Researcher: The target is a DUF2283 domain-containing protein from Cyanobacteriota: MALTQSIEISRYLNIAKALQTVEQRSCWMMFDAEADVLYINFQNPAQAATDSEVTDDDVVIRYIGDQVIGLTILSVSQR

The starting design is an antibody Fv, numbered sequentially along each chain: VH: EVKLVESGGDLVKPGGSLKLSCAASGFDFEFFAFSWVRQTPDKRLEWVATIAEDADEKYYPDSVKGRFTISRDNAKNTLYLQIDSLKSEDTAIYFCARELDELLFYYWGQGTSVTVSS VL: DIVMTQSPATLSVTPGDRVSLSCRASQTVNGFLHWYQQKSHESPRLLIKFASKLESGIPSRFSGSGSGSDFTLSINSVEPEDVGVYYCQNSYSLPATFGGGTKLEIK

Structure prediction before any mutation:
Amino acid sequence: MALTQSIEISRYLNIAKALQTVEQRSCWMMFDAEADVLYINFQNPAQAATDSEVTDDDVVIRYIGDQVIGLTILSVSQR
Amino acid sequence: EVKLVESGGDLVKPGGSLKLSCAASGFDFEFFAFSWVRQTPDKRLEWVATIAEDADEKYYPDSVKGRFTISRDNAKNTLYLQIDSLKSEDTAIYFCARELDELLFYYWGQGTSVTVSS
Amino acid sequence: DIVMTQSPATLSVTPGDRVSLSCRASQTVNGFLHWYQQKSHESPRLLIKFASKLESGIPSRFSGSGSGSDFTLSINSVEPEDVGVYYCQNSYSLPATFGGGTKLEIK
Repeated sequence: MALTQSIEISRYLNIAKALQTVEQRSCWMMFDAEADVLYINFQNPAQAATDSEVTDDDVVIRYIGDQVIGLTILSVSQR
Repeated sequence: EVKLVESGGDLVKPGGSLKLSCAASGFDFEFFAFSWVRQTPDKRLEWVATIAEDADEKYYPDSVKGRFTISRDNAKNTLYLQIDSLKSEDTAIYFCARELDELLFYYWGQGTSVTVSS
Repeated sequence: DIVMTQSPATLSVTPGDRVSLSCRASQTVNGFLHWYQQKSHESPRLLIKFASKLESGIPSRFSGSGSGSDFTLSINSVEPEDVGVYYCQNSYSLPATFGGGTKLEIK
């Protein structure tokens, strides 16, 4: 059997549904399962923030000036 | 499994140079920022360099600025630290670290030892 | 630069003791405060991120508290395996800075 990774398309359709309500139309995402962190960056490549805040909902919001450039979503599995 | 392995530490004379390497595996290297953190003989920890996912974004404390250069080769999954004009206070164990968030050191290598002695 | 001051320098305890380690920043770090454990001949290991968020795989006997510039790492029942040095670290601003460490040892 050739090495083929199966993709469960229905899980990615859920992402499509969620994206309908977001303002940012492009982003780069990486899920680090070992760290239980989802990185969402609105710039490619990701750049260092000039300011950041951590929310009560366990999200780090990264800024350059007034512009949000990325989100670091902590504790993904507990959501 | 995430793995970071430093190498290149040595005994060098003051004024000398050394290039440290950190070989990374078990994750998508290009999507992460990296730092070097050193531990001096008195066990104090000092951050000495950061390189962002954008390899042109580099940061250093004043204690090493102008003498240390961090770099990355995403094709080889390798982080580097060039240390020039070495001083006795640069004697330390040098760790590479993968950041979770900016300046938050999540994964650490085992360290490589640099000794600067006349 | 934000100076991180840890106390006590050394803490000698008996297994089962509840202990608290102090970390003070010279100015607010707004919750960008992290705790590391370093055992003998090992590299540091992240214990607690953002003052109070326990890292995955760390025993629940560890907890962190505090805000602004004053922070505490607590171990509610010390185990012999907890021997090591504990560092707090600021990631709020450049340069990132570490406290001098608190050595935890068993009597």

How does it sit?

Modeller: Every structure and outcome here is computed, and nothing is measured. CDR-H3 lies across the target's strands at D32, V37, Y39, V60, R62 and T72. CDR-H1 meets target M30 and Y39, CDR-H2 follows the P45 to A48 loop, and the light chain covers S52 to V54, D58 and L74. This design is the first template, and a mutant replaces the template only by outdoing it.

Researcher: Take heavy-chain E53->Q/E57->Q. In CDR-H2, E53 rests on target A46, while E57 touches Q47 and hydrogen-bonds to the A48 backbone.

Modeller: The calculation favors it, so it becomes the template. Both glutamines keep those contacts, and Q57 adds a hydrogen bond to target Q47. An amide can donate as well as accept, which probably suits this uncharged loop.

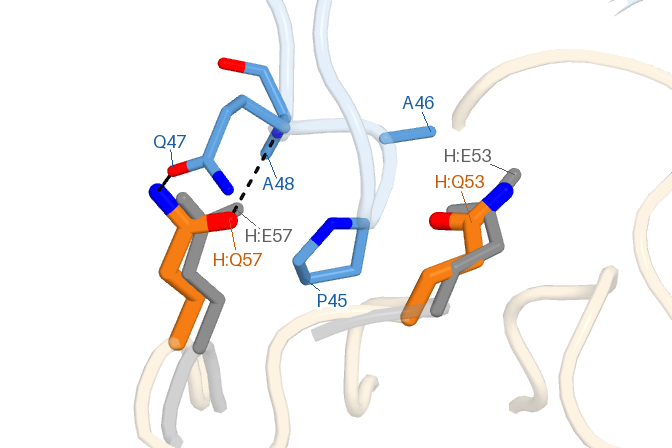
Heavy-chain E53->Q/E57->Q beside target P45 to A48, with old side chains gray, new ones orange and target residues blue. Dashes in these pictures mark polar contacts in a single prediction; only those that persist from model to model count as bonds in the text.

Researcher: What about light-chain N30->I/F32->L, in CDR-L1? N30 grazes target V54, and F32 covers S52, E53, V54 and V60.

Modeller: The modelled interaction gets weaker. Neither new residue keeps a steady contact, so the broad phenylalanine ring may fit this patch better than leucine.

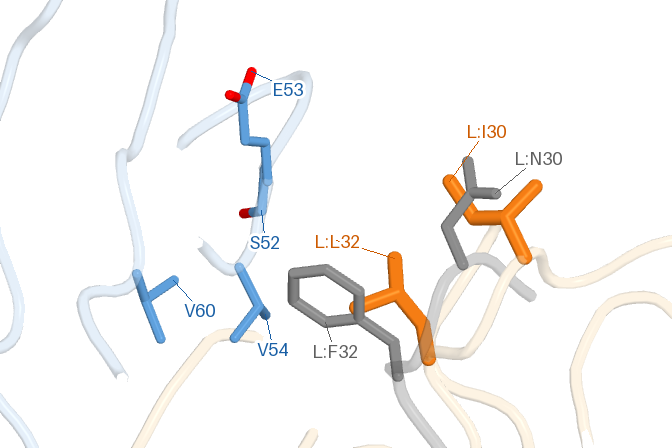
Light-chain N30->I/F32->L near target S52, E53, V54 and V60.

Researcher: Consider heavy-chain R98->G/L100->R with light-chain F32->T/F50->I. R98 pairs with target D32, and L100 touches V37 and bonds through its backbone to Y39. F32 covers the S52 patch, and F50 lies against V54, V60 and L74.

Modeller: It comes out far behind in the prediction, and the pose shifts. R100 takes over target D32 from the vanished arginine, but both light-chain replacements lose V60, and I50 also leaves V54. Lost hydrophobic packing plausibly contributes.

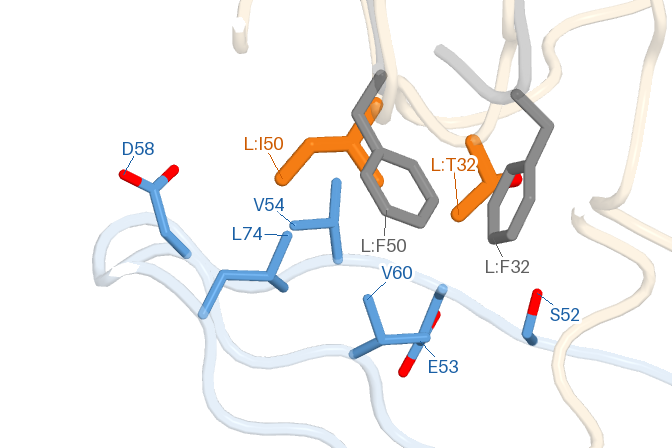
Light-chain F32->T/F50->I with target S52 to V54, D58, V60 and L74.

Researcher: And heavy-chain F31->Y/D54->V/Y59->F/L100->H? F31 sits on target M30 and Y39, D54 bonds to Q47, Y59 touches A48, and L100 meets V37 and Y39.

Modeller: This is expected to reduce affinity. Y31 gains hydrogen bonds to target W28, Y39 and N41, V54 lies on P45 and Q47, and F59 keeps A48. However, H100 leaves V37 for N41 and R62, and heavy-chain E102 loses its bonds to A49 and R62. That rearrangement of CDR-H3 may outweigh the gains.

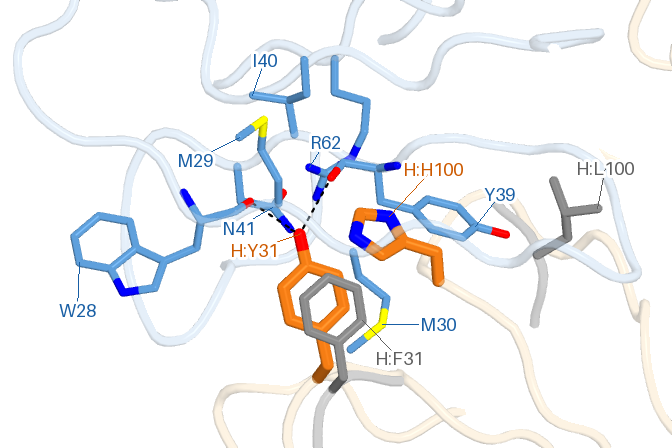
Heavy-chain F31->Y/L100->H near target W28 to M30, Y39, N41 and R62.

Researcher: How does heavy-chain D54->G/D101->T with light-chain N30->S/F32->W fare? D54 and D101 hydrogen-bond to target Q47 and T72 respectively, N30 grazes V54, and F32 spans S52 to V54 and V60.

Modeller: The calculation disfavors it. Both hydrogen bonds disappear, S30 makes no steady contact, and W32 reaches only target S52 and E53. The larger ring seems to fit the valines poorly, though it cannot be blamed alone.

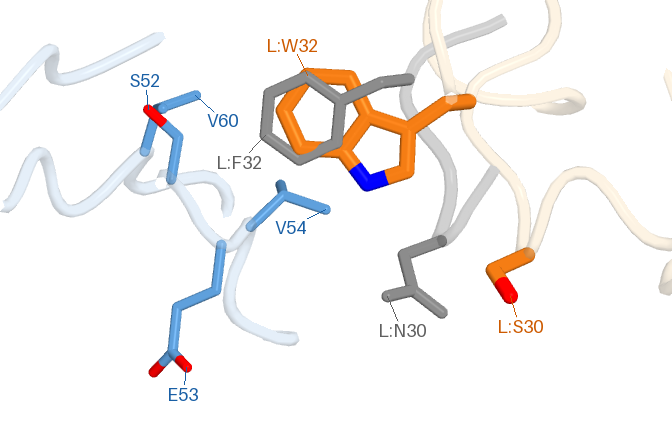
Light-chain N30->S/F32->W beside target S52, E53, V54 and V60.

Researcher: Suppose we take heavy-chain F31->L/Q57->E. F31 contacts target M30 and Y39, and Q57 bonds to Q47 and the A48 backbone.

Modeller: Affinity is expected to fall. L31 keeps target M30 but loses Y39, and E57 retains only the backbone bond. Heavy-chain D54 also lets go of Q47. This fits a preference for the amide at 57, although the missing ring could matter too.

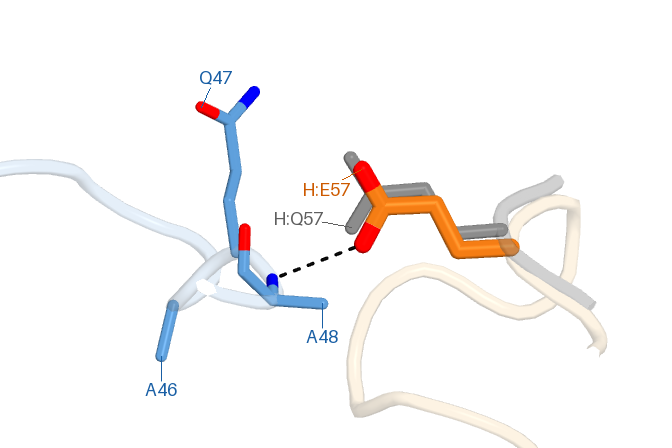
Heavy-chain Q57->E beside target A46, Q47 and A48.

Researcher: What happens with heavy-chain Y107->K and light-chain F50->R? Y107 hydrogen-bonds to target E34, and F50 covers V54, V60 and L74.

Modeller: The modelled interaction gets much weaker. K107 finds no steady partner. R50 still touches the same target residues, but places a charge among hydrocarbon side chains, where shedding water is probably costly.

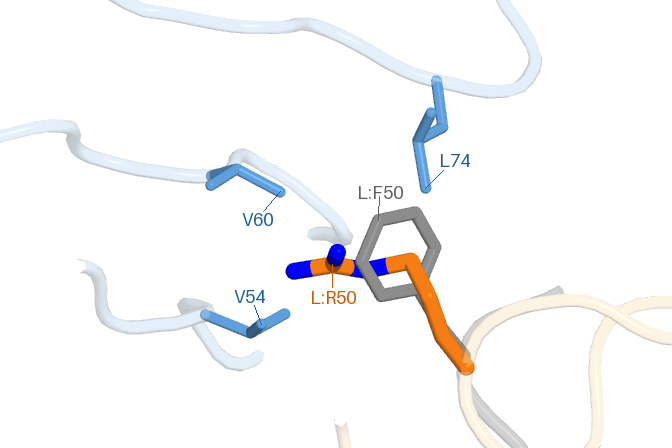
Light-chain F50->R against target V54, V60 and L74.

Researcher: In CDR-H3, heavy-chain E102 pairs with target R62 and bonds to the A49 backbone, while Y106 rests on A35. What does E102->I/Y106->V do?

Modeller: It is strongly disfavored by the calculation. I102 touches target A49 and D51, but its hydrocarbon side chain can replace neither polar link, and the shorter V106 hardly reaches A35. Leaving R62 without this acid is a likely cost.

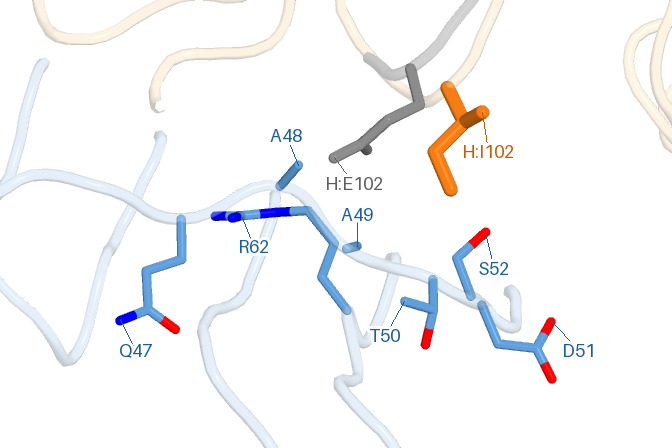
Heavy-chain E102->I near target A49, D51 and R62.

Researcher: Take heavy-chain A52->Y with light-chain Y92->R. A52, in CDR-H2, only brushes target A48, and Y92, in CDR-L3, has no lasting contact.

Modeller: This comes out ahead in the prediction, and both changes enter the template. Y52 settles against target A48, and R92 forms a salt bridge with D51. Each apparently puts an underused position to work, though their shares cannot be separated.

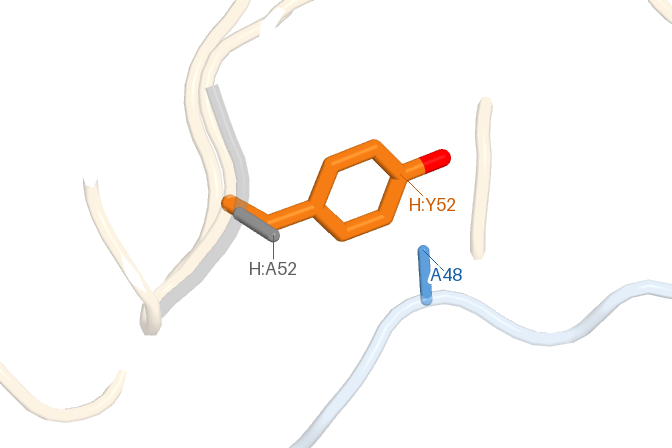
Heavy-chain A52->Y beside target A48.

Researcher: What of heavy-chain F31->I/Q57->Y? F31 lies on target M30 and Y39, and Q57 holds Q47 and A48.

Modeller: A large reduction in affinity is expected. I31 loses target Y39, as leucine does, and Y57 merely skims Q47 without the hydrogen bonds. The pattern suggests a ring at 31 and a flexible amide at 57.

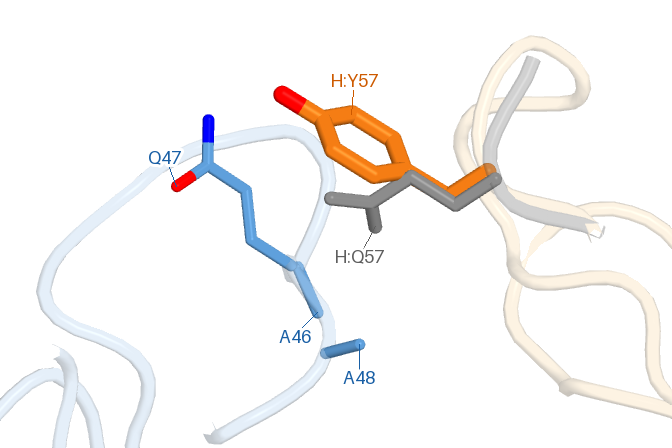
Heavy-chain Q57->Y near target A46, Q47 and A48.

Researcher: And heavy-chain D101->Y with light-chain F32->Q? D101 touches target V60 and bonds to T72, and F32 covers S52 to V54 and V60.

Modeller: The prediction puts it far behind. Both new residues hydrogen-bond to target S52, and Y101 lies against V60 and R62. Those gains probably cannot repay the lost T72 bond and phenylalanine packing.

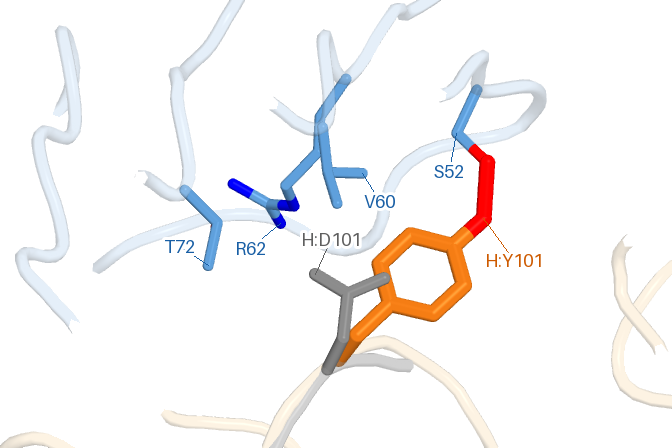
Heavy-chain D101->Y among target S52, V60, R62 and T72.

Researcher: Consider heavy-chain L100->I with light-chain N30->Y. L100 meets target V37 and bonds to Y39, and N30 grazes V54.

Modeller: The modelled interaction weakens. Y30 still only grazes target V54, while I100 loses V37 and the backbone bond. Isoleucine branches closer to the backbone than leucine, which may spoil the fit.

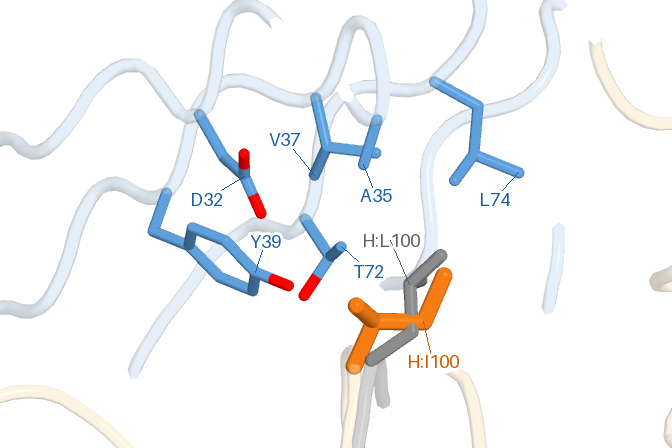
Heavy-chain L100->I near target V37 and Y39.

Researcher: How about heavy-chain F32->E/L100->R with light-chain F50->I/R92->L? That F32 contacts target M30 and Y39, L100 meets V37 and Y39, F50 covers V54, V60 and L74, and R92 pairs with D51.

Modeller: The calculation heavily disfavors it, and no reliable binding arrangement emerges, so new contacts cannot be read. Charging hydrophobic positions while removing a ring and a salt bridge may be too much together.

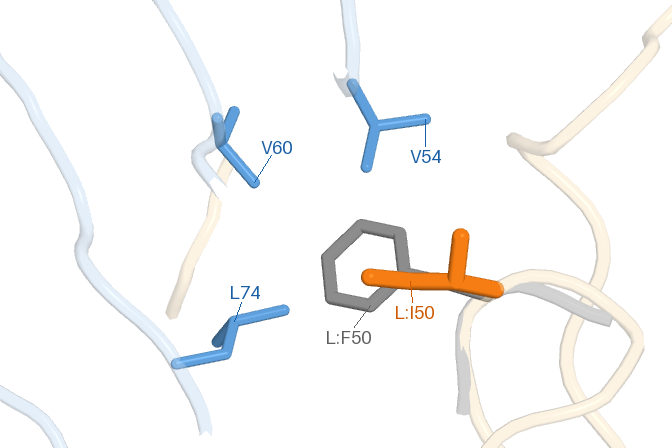
Light-chain F50->I, laid onto the template's pose, with target V54, V60 and L74.

Researcher: What about heavy-chain R98->T/D101->E with light-chain F32->Y/K53->S? R98 and K53 pair with target D32 and D58 respectively, D101 bonds to T72, and F32 covers the S52 patch.

Modeller: It falls far behind in the prediction, and its placement is too uncertain to describe. Removing positive partners for the target's aspartates is a plausible cause, but no change is isolated.

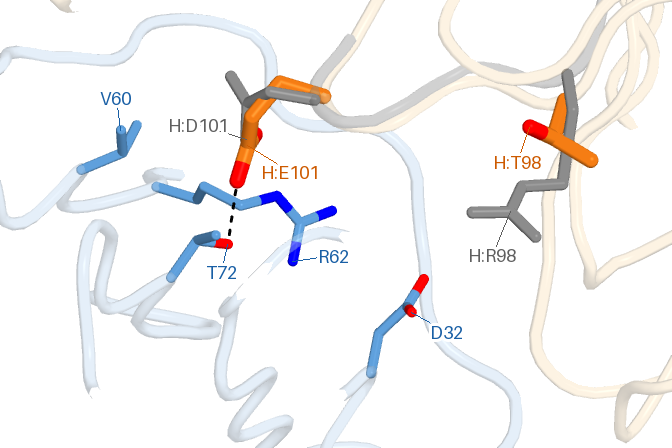
Heavy-chain R98->T/D101->E with target D32, V60, R62 and T72.

Researcher: Take heavy-chain E102->D/L103->G/Y107->K with light-chain S56->V. E102 touches target A48 and bonds to A49 and R62, Y107 bonds to E34, and L103 and S56 have no steady contacts.

Modeller: It is expected to enhance affinity, and becomes the template. The shorter D102 keeps its bonds to target A49 and R62, and G103 makes no steady contact. K107 brushes E34, V56 skims E34 to D36, and heavy-chain V2 now bonds to E34 through its backbone. These contacts do not clearly explain the gain. Since K107 is tolerated here, light-chain R50 looks the likelier problem in their earlier pairing.

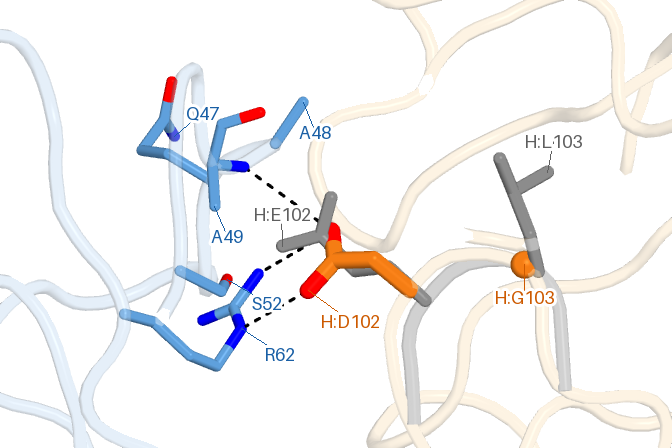
Heavy-chain E102->D/L103->G near target Q47 to A49, S52 and R62.

Researcher: Which design is best overall?

Modeller: That last template, which comes out far ahead of the start in the prediction, with a confidently modelled interface. It carries heavy-chain A52->Y/E53->Q/E57->Q/E102->D/L103->G/Y107->K and light-chain S56->V/Y92->R: VH: EVKLVESGGDLVKPGGSLKLSCAASGFDFEFFAFSWVRQTPDKRLEWVATIYQDADQKYYPDSVKGRFTISRDNAKNTLYLQIDSLKSEDTAIYFCARELDDGLFYKWGQGTSVTVSS VL: DIVMTQSPATLSVTPGDRVSLSCRASQTVNGFLHWYQQKSHESPRLLIKFASKLEVGIPSRFSGSGSGSDFTLSINSVEPEDVGVYYCQNSRSLPATFGGGTKLEIK

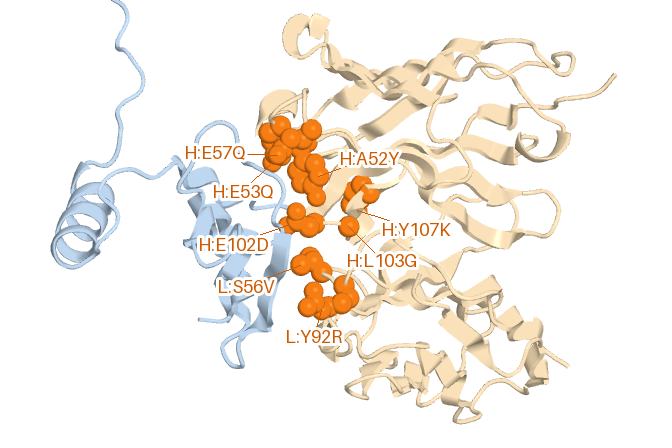
The final complex, with the target pale blue, the binder pale orange and side chains that differ from the start as orange spheres.

Researcher: So what does this target want from a binder?

Modeller: The predictions favor phenylalanines over its hydrophobic patches: heavy-chain F31 and F32 on target M30 and Y39, and light-chain F32 and F50 around V54, V60 and L74. Heavy-chain L100 suits V37 and Y39.

They also favor matched charges, with heavy-chain R98 facing target D32, light-chain K53 facing D58, light-chain R92 facing D51, and an acid at heavy-chain 102 facing R62. Heavy-chain D101 bonds to T72, and the target's Q47 and A48 suit heavy-chain Q57, supported by D54 and Y52.

Most changes come in groups, so individual preferences remain inferences. Still, the predictions argue against replacing those rings with aliphatic side chains, putting charge on hydrophobic patches, or giving up established salt bridges and hydrogen bonds for extra contact elsewhere.